The target is a YqcC-like domain-containing protein from a Gammaproteobacteria bacterium: MPAFLDYQQLSSTLQQLEEELRRLGWWEETPPEPSALASTQPFHADTLAFQQWLQWIFIPRVRELIANEERLPGRCDITPMGEVAWREEQPEQVEPLLFLLRSLDRQLSSDT

The starting design is an 81-residue minibinder: PSISEIEELLEEFAEAAERKGDDDLADAVRDVKEQISEAPDDEDKIDSLLLRMGRYMVLIPDEELKDAFREVFRAYRRARQ

Folding the sequences together gives this model.
């Protein structure tokens, strides 16, 4: 049987992620330049910080999946990326974010 | 540490991309492999390369390619310990 995906829980987790990014002052009100958002070729010059990528690319994509009742294909594994990206931040500041990324990885990994 | 393991896994990833007919991805993966080979001790550069790969790979629909990248990232994290 396919794994159950709780869209209300997923939406709540995304809201908490947004709130944590705002708490750190990492939630931006003005989007990046279009060239920074245009990742149409593999690994092309992506100038976004990881938290900007979460805000402007990942969260909107997952909210779109929720709205369409779709699933992310395959496993989601964004927590290790956060650990690398934020390794020089104060641990107490980023641990709430990493907790939420671990929750998202579990919820979005639909191929188990 | 196992930079040679990372390079081997990147070549396997590029070959998987070729089998899927995604030559642009295969070329990009081999470019990352070459950049790592040229500066194997530049941890900040390797972090940046692999984070850019990860952002791309999270959103693609192909599980085999995601798994191939995941093996690269796991090997990299072990090498950094």
């Amino acid at each position: 049987m396919p794994a159950f995906l709780d869209y209300q829980q997923l939406s709540s987790t995304l809201q908490q992620l947004e709130e944590e990014l705002r708490r750190l002052g990492w939630w931006e009100e003005t989007p990046p330049e279009p060239s920074a958002l245009a990742s149409t070729q593999p690994f092309h010059a992506d100038t976004l910080a990881f938290q900007q990528w979460l805000q402007w690319i990942f969260i909107p994509r997952v909210r779109e999946l929720i709205a369409n009742e779709e699933r992310l294909p395959g496993r989601c594994d964004i927590t290790p990326m956060g650990e690398v990206a934020w390794r020089e931040e104060q641990p107490e500041q980023v641990e709430p974010l990493l907790f939420l990324l671990r929750s998202l990885d579990r919820q979005l990994s639909s191929d188990t | 540490p196992s930079i040679s393991e990372i390079e081997e896994l990147l070549e396997e990833f590029a070959e998987a991309a070729e089998r899927k007919g995604d030559d642009d991805l295969a070329d990009a993966v081999r470019d990352v492999k070459e950049q790592i080979s040229e500066a194997p001790d530049d941890e900040d550069k390797i972090d940046s390369l692999l984070l850019r790969m990860g952002r791309y790979m999270v959103l693609i629909p192909d599980e085999e390619l995601k798994d191939a990248f995941r093996e690269v990232f796991r090997a990299y994290r072990r090498a950094r310990q």

The site includes a target loop bearing Pro42 and Phe43, nonpolar helical patches around Trp53 and Met81, and charged residues such as Arg75, Asp77 and Arg87. The binder meets it with helices 2, 3 and 4. All structures and binding effects here come from computation, not measurement. Each variant carries substitutions in the binder and is compared with the baseline, the best design so far.

In the starting design, Leu25 packs against target Pro42 and Phe43, and Asp67 forms a salt bridge with target Arg75. What do Leu25 to Glu and Asp67 to Asn do to binding? They leave predicted binding about unchanged, and the baseline stays. Neither new residue keeps a steady contact, so both original interactions appear dispensable.

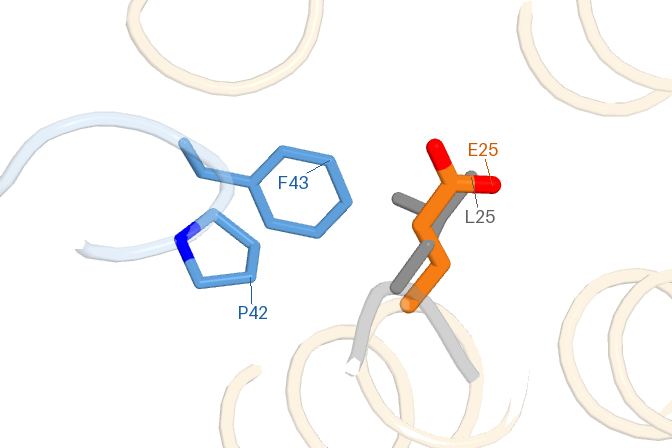
Leu25 to Glu beside target Pro42 and Phe43, with the old side chain gray, the new one orange and target residues blue. Throughout, dashed lines are the polar contacts of just the one model drawn; the text counts only contacts that most of the models share.

Arg70 pairs with target Asp77 and rests against target Arg75, while Arg80 lies near the like-charged target Arg87. Would changing both arginines to Lys weaken binding? Yes, the prediction is weaker. Lys70 keeps the salt bridge but loses the packing, and Lys80 makes no steady contact. Arginine's broad, flat tip may offer something that charge alone does not.

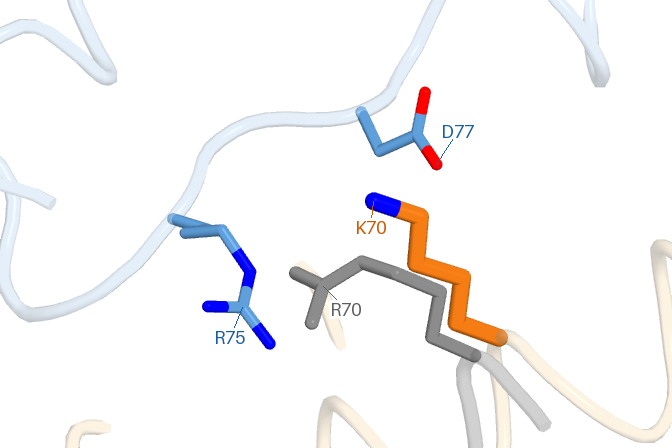
Arg70 to Lys, with target Arg75 and Asp77.

Met53 and Tyr56 both pack on target Phe43, and Tyr56 also meets target Pro42. Does a variant with Met53 to Phe and Tyr56 to Ile bind more tightly? No, it is predicted to bind far less tightly. Its placement is too uncertain to read contacts from, but shape may matter here as well as nonpolar character.

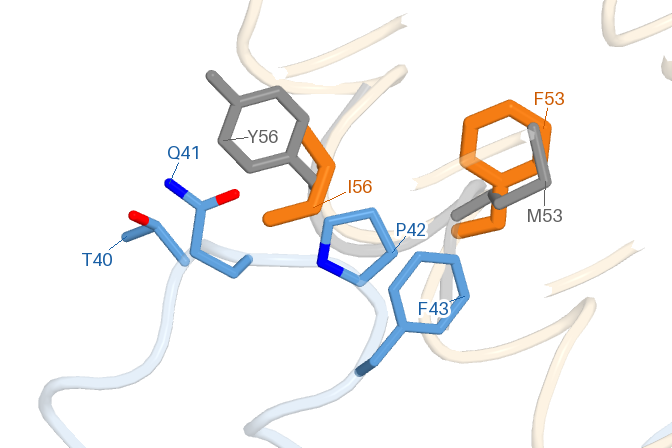
Tyr56 to Ile and Met53 to Phe, near target Pro42 and Phe43.

Leu59 grazes target Trp53, Ile57, Phe58, Arg61 and Leu72, and Glu63 hydrogen-bonds to the backbone of target Gly74. How do Leu59 to Ile and Glu63 to Gln affect binding? They impair modelled binding. Ile59 has no steady contact, and Gln63 only brushes target Arg75. Isoleucine, branching close to the backbone, may reach this patch poorly.

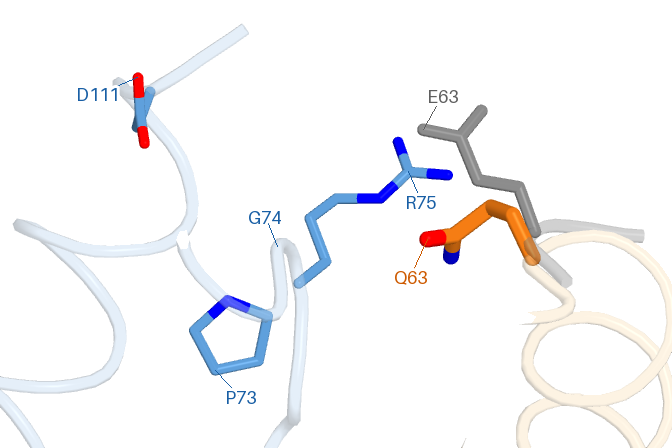
Glu63 to Gln, with target Pro73, Gly74 and Arg75.

Asp44 forms a salt bridge with target Arg87, and Lys66 hydrogen-bonds to the backbone of target Pro73. Would Asp44 to Tyr with Lys66 to Met bind less well? Yes, far less well in the prediction. Tyr44 just skims target Glu88, and Met66 target Arg75. Methionine cannot donate lysine's hydrogen bond, though the bulky tyrosine could also be responsible.

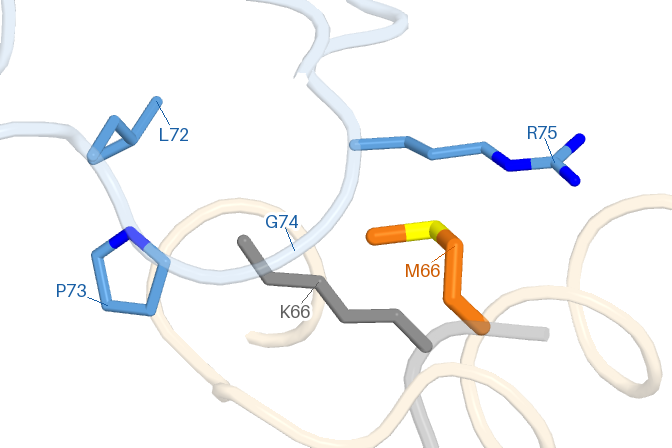
Lys66 to Met, beside target Leu72 through Arg75.

Val58 packs on target Trp53, Phe58, Ile78 and Met81, next to the lightly engaged Leu59. Do Val58 to Thr and Leu59 to Phe tighten binding? Yes, predicted binding is tighter, and this variant becomes the baseline. Thr58 keeps only target Trp53 and Phe58, but Phe59 now packs on target Phe58, Arg61 and Leu72, and Glu63 gains a salt bridge with target Arg75. The ring plausibly fills space that leucine leaves open.

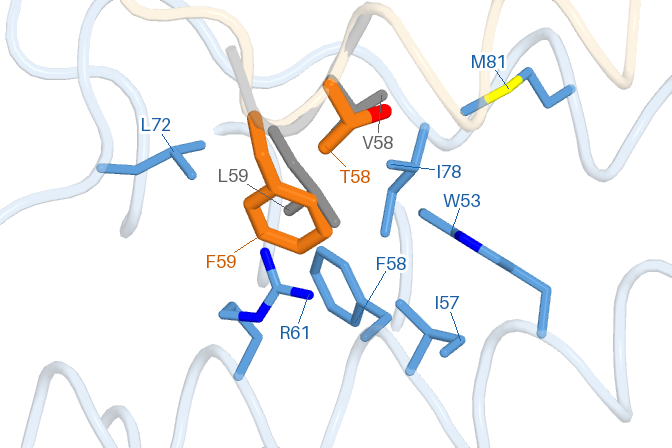
Val58 to Thr and Leu59 to Phe, among target Trp53, Phe58, Arg61, Leu72 and Met81.

Asp47 touches target Val84 and pairs with target Arg87, while Glu63 now engages both the charge and backbone of target Arg75. What happens with Asp47 to Ser and Glu63 to Gln? Computed binding improves, and both substitutions join the baseline. Ser47 hydrogen-bonds to target Arg87, Gln63 keeps the backbone bond and packs on target Gly74, and binder Tyr76 reaches target Val84. Neutral polar groups seem sufficient at both positions.

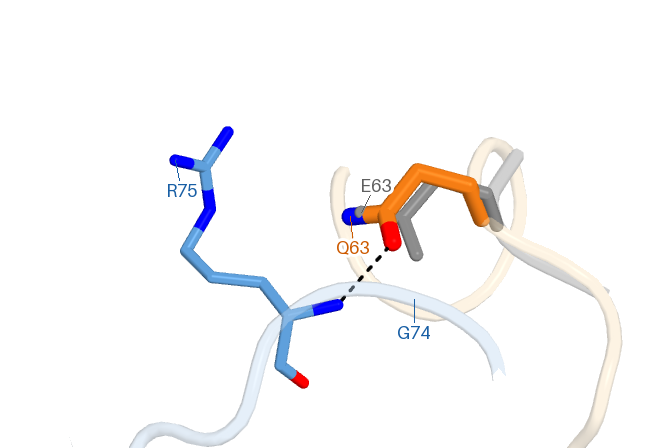
Glu63 to Gln, against target Gly74 and Arg75.

Phe73 covers target Pro80, Met81 and Val84, while Arg80 has no steady contact in this baseline. Would changing both to Leu weaken binding? No, it is expected to strengthen, and both leucines are carried forward. Leu73 keeps target Pro80 and Met81, Leu80 packs on target Val84 and Arg87, and binder Glu43 gains a salt bridge with that arginine. Replacing a positive charge near target Arg87 with a nonpolar surface may help.

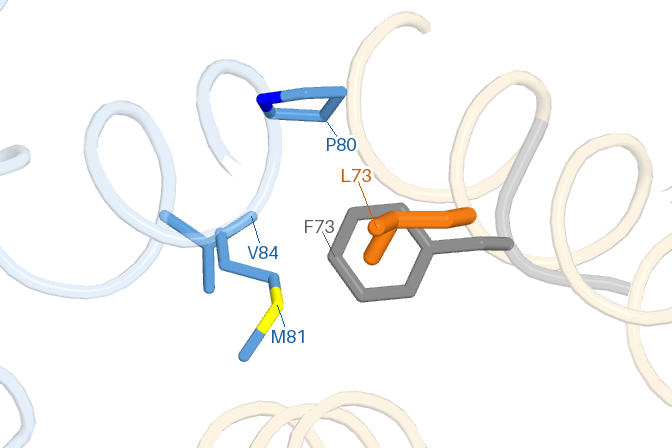
Phe73 to Leu, with target Pro80, Met81 and Val84.

Arg55 pairs with target Asp46, bonds to the backbone of target Leu48 and packs on target Trp53 and Met81. Tyr56 lies on target Pro42 and Phe43. Does Arg55 to Ala with Tyr56 to Val bind more tightly? No, less tightly, according to the prediction. Ala55 retains only target Trp53, and Val56 only target Phe43. Both are probably too short to replace the lost contacts.

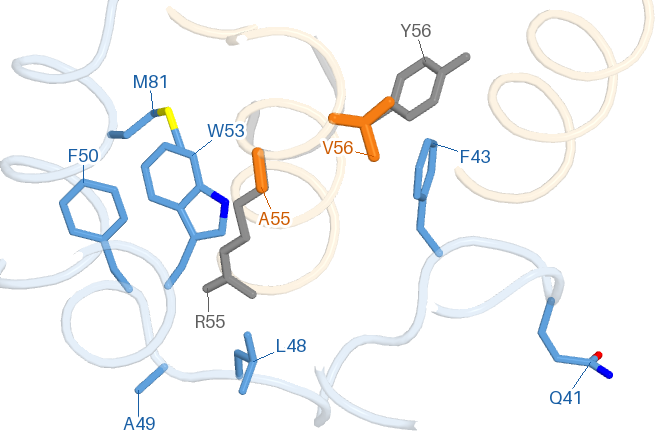
Arg55 to Ala and Tyr56 to Val, near target Phe43, Leu48, Trp53 and Met81.

Leu73 sits on target Pro80 and Met81, and Arg77 packs on target Pro80 and pairs with target Glu83. What do Leu73 to Lys and Arg77 to Thr do to binding? They greatly impair predicted binding. Lys73 trades its packing for a salt bridge with target Asp77, Thr77 has no steady contact, and binder Glu43 loses its bridge. One new ion pair apparently cannot make up for these losses.

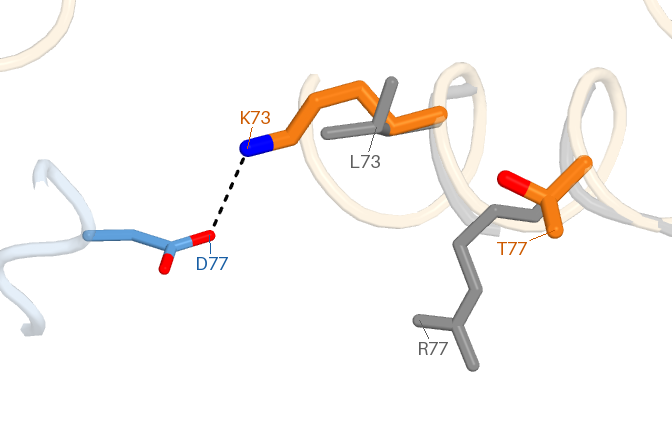
Leu73 to Lys and Arg77 to Thr near target Asp77, with the old binder laid onto the new pose.

Met53 rests on target Phe43, and Leu73 on target Pro80 and Met81. Would Met53 to Asp with Leu73 to Val bind less well? Yes, predicted binding is far weaker. No reliable arrangement emerges, so contacts cannot explain the result. A charge beside an aromatic ring and a shortened nonpolar side chain are both plausible costs.

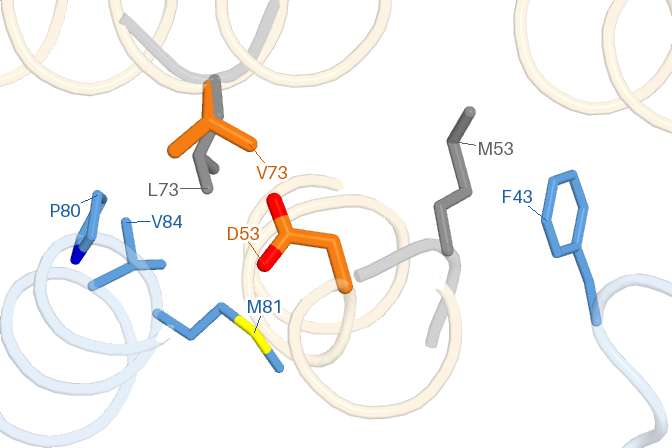
Leu73 to Val and Met53 to Asp, laid onto the earlier design's pose, with target Phe43, Pro80, Met81 and Val84.

Asp24 now only grazes target Pro42, as Ile60 does target Pro73. Do Asp24 to Phe and Ile60 to Val tighten binding? No, modelled binding weakens. Both new residues remain just as marginal, and the contacts do not account for the decline.

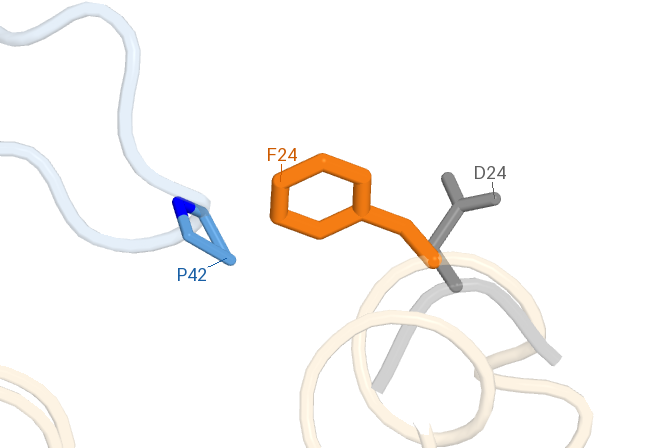
Asp24 to Phe, beside target Pro42.

Glu43 pairs with target Arg87, and Leu51 packs on target Met81, Val84 and Ala85. How do Glu43 to Asn and Leu51 to Phe change binding? Computed binding falls sharply. Asn43 loses the salt bridge, Phe51 keeps only target Met81, and binder residues 55, 59 and 80 also lose packing. The ring may be too bulky for leucine's place, compounding the lost charge.

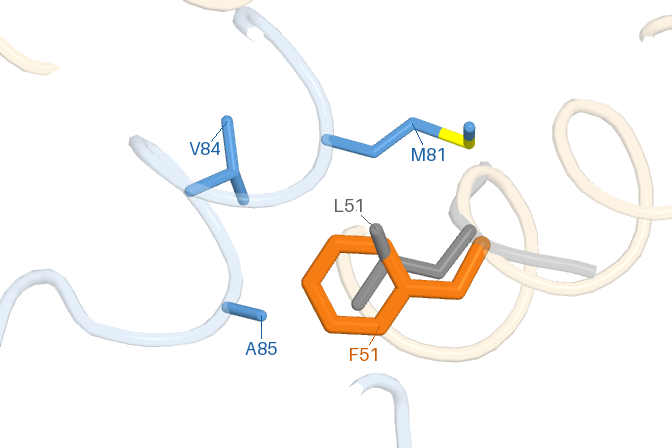
Leu51 to Phe, with target Met81, Val84 and Ala85.

Glu43 has its bridge to target Arg87, and Thr58 touches target Trp53 and Phe58. Would Glu43 to Gln with Thr58 to Trp bind less well? Yes, it is predicted to. Gln43 loses the bridge. Trp58 adds target Arg61, Val62 and Leu72, but binder Phe59 shifts from target Phe58 and Leu72 toward target Ile57, suggesting that the two rings compete for space.

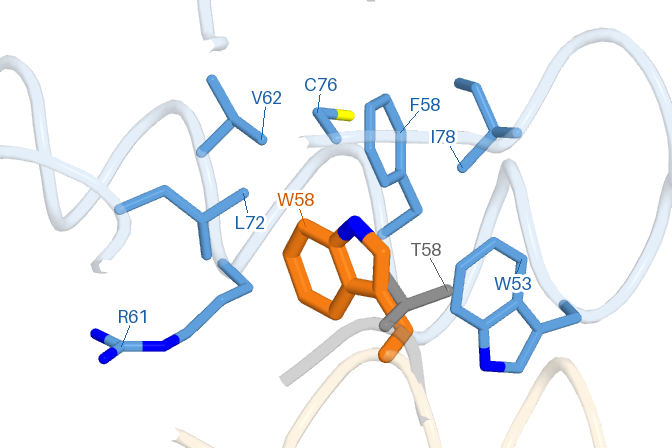
Thr58 to Trp, among target Trp53, Phe58, Arg61, Val62 and Leu72.

Gln63 packs on target Gly74 and Arg75 and bonds to the latter's backbone, while Glu43 pairs with target Arg87. Does Glu43 to Lys with Gln63 to Met bind more tightly? No, the expected binding is looser. Both new residues barely reach those partners, and binder Phe59 loses target Trp53 and Leu72. The reversed charge and the missing hydrogen bond could each contribute.

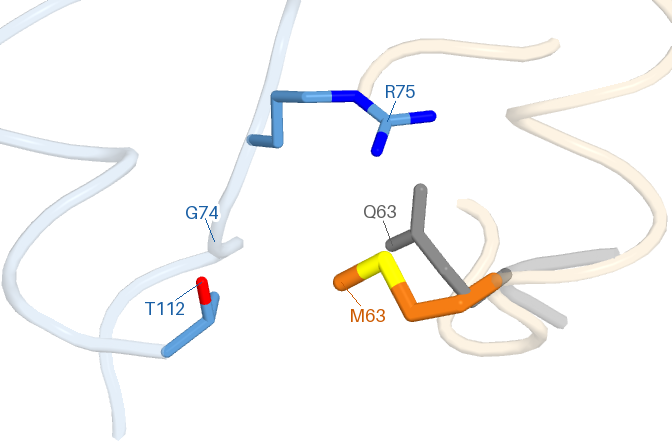
Gln63 to Met, near target Gly74 and Arg75.

Arg55 pairs with target Asp46 and bonds to the backbone of target Leu48, as Gln63 does to that of target Arg75. What do Arg55 to Gln and Gln63 to Glu do to binding? They leave it about the same in the prediction, and the baseline stands. The salt bridge disappears, but both backbone bonds and both residues' packing survive. These likely matter more than charge here.

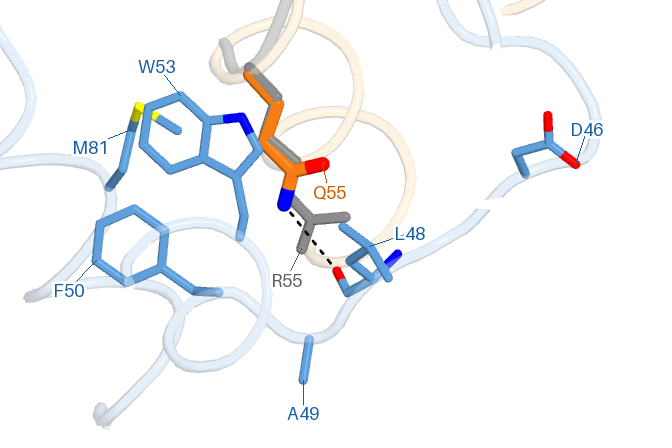
Arg55 to Gln, with target Asp46, Leu48, Trp53 and Met81.

Tyr56 covers target Pro42 and Phe43, and Glu43 pairs with target Arg87. Would Glu43 to Arg with Tyr56 to Phe bind less well? Yes, modelled binding is weaker. Phe56 preserves the packing, but Arg43 hardly meets target Arg87, and binder residues 55 and 59 lose some contacts. The lost salt bridge is a likely cause, though tyrosine's hydroxyl may also count.

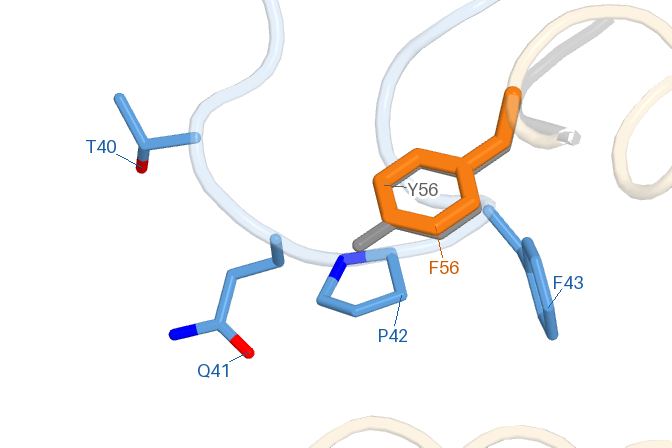
Tyr56 to Phe, beside target Pro42 and Phe43.

Asp44 pairs with target Arg87 but lies near the like-charged target Glu88, and Leu73 packs on target Pro80 and Met81. Do Asp44 to His and Leu73 to Met tighten binding? No, predicted binding is about as tight, so the baseline stays. His44 has no steady contact, while Met73 keeps leucine's partners. Methionine seems an adequate substitute, and the Asp44 bridge dispensable.

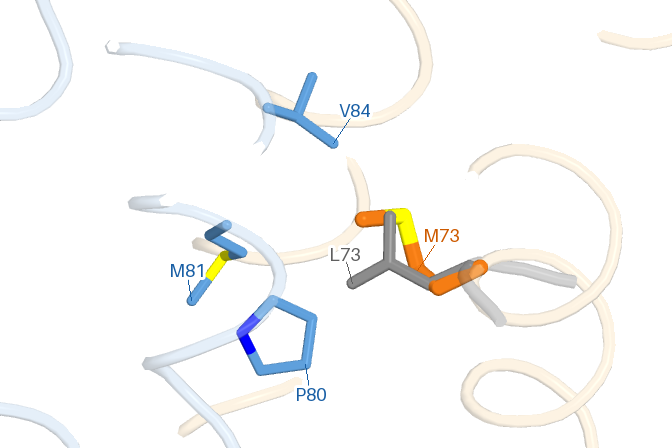
Asp44's partner substitution, Leu73 to Met, with target Pro80, Met81 and Val84.

The best design overall carries Asp47 to Ser, Val58 to Thr, Leu59 to Phe, Glu63 to Gln, Phe73 to Leu and Arg80 to Leu. It has a confidently modelled interface and is predicted to bind far better than the starting design: PSISEIEELLEEFAEAAERKGDDDLADAVRDVKEQISEAPDDEDKISSLLLRMGRYMTFIPDQELKDAFREVLRAYRRALQ

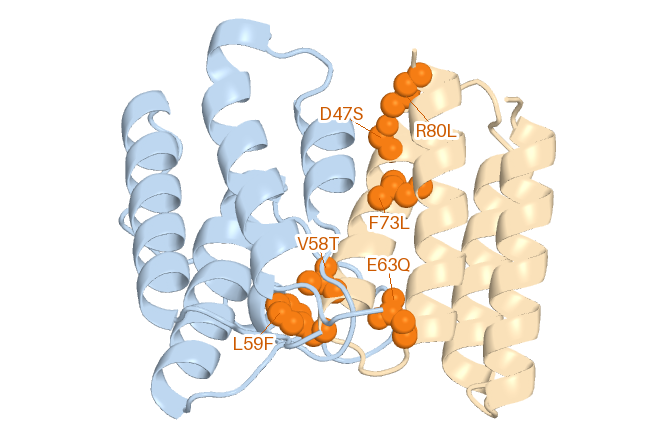
The whole final complex, with the target pale blue, the binder pale orange and side chains that differ from the start as orange spheres.

What does this target want from a binder? Substitutions come in pairs, so individual roles are inferred, but the predictions favor well-fitted nonpolar side chains on three patches. Binder Met53 and Tyr56 cover target Phe43. Phe59, beside a small residue at 58, fills the area around target Trp53, Phe58 and Leu72. Leu51, Leu or Met at 73, and Leu80 cover the target helix from Pro80 to Arg87.

Around these patches, the predictions favor side chains that hydrogen-bond to the target backbone: Arg or Gln at binder position 55, Gln or Glu at 63, and Lys at 66. They also favor Glu43 and Ser47 facing target Arg87, Arg70 facing target Asp77, and Arg77 facing target Glu83. The salt bridges from binder positions 44, 55 and 67 appear optional.

Predicted binding suffers in variants that put large rings at binder positions 51 or 58, place charges at 53 or 73, use Ile or Val at 56, 59 or 73, or remove the negative charge at 43.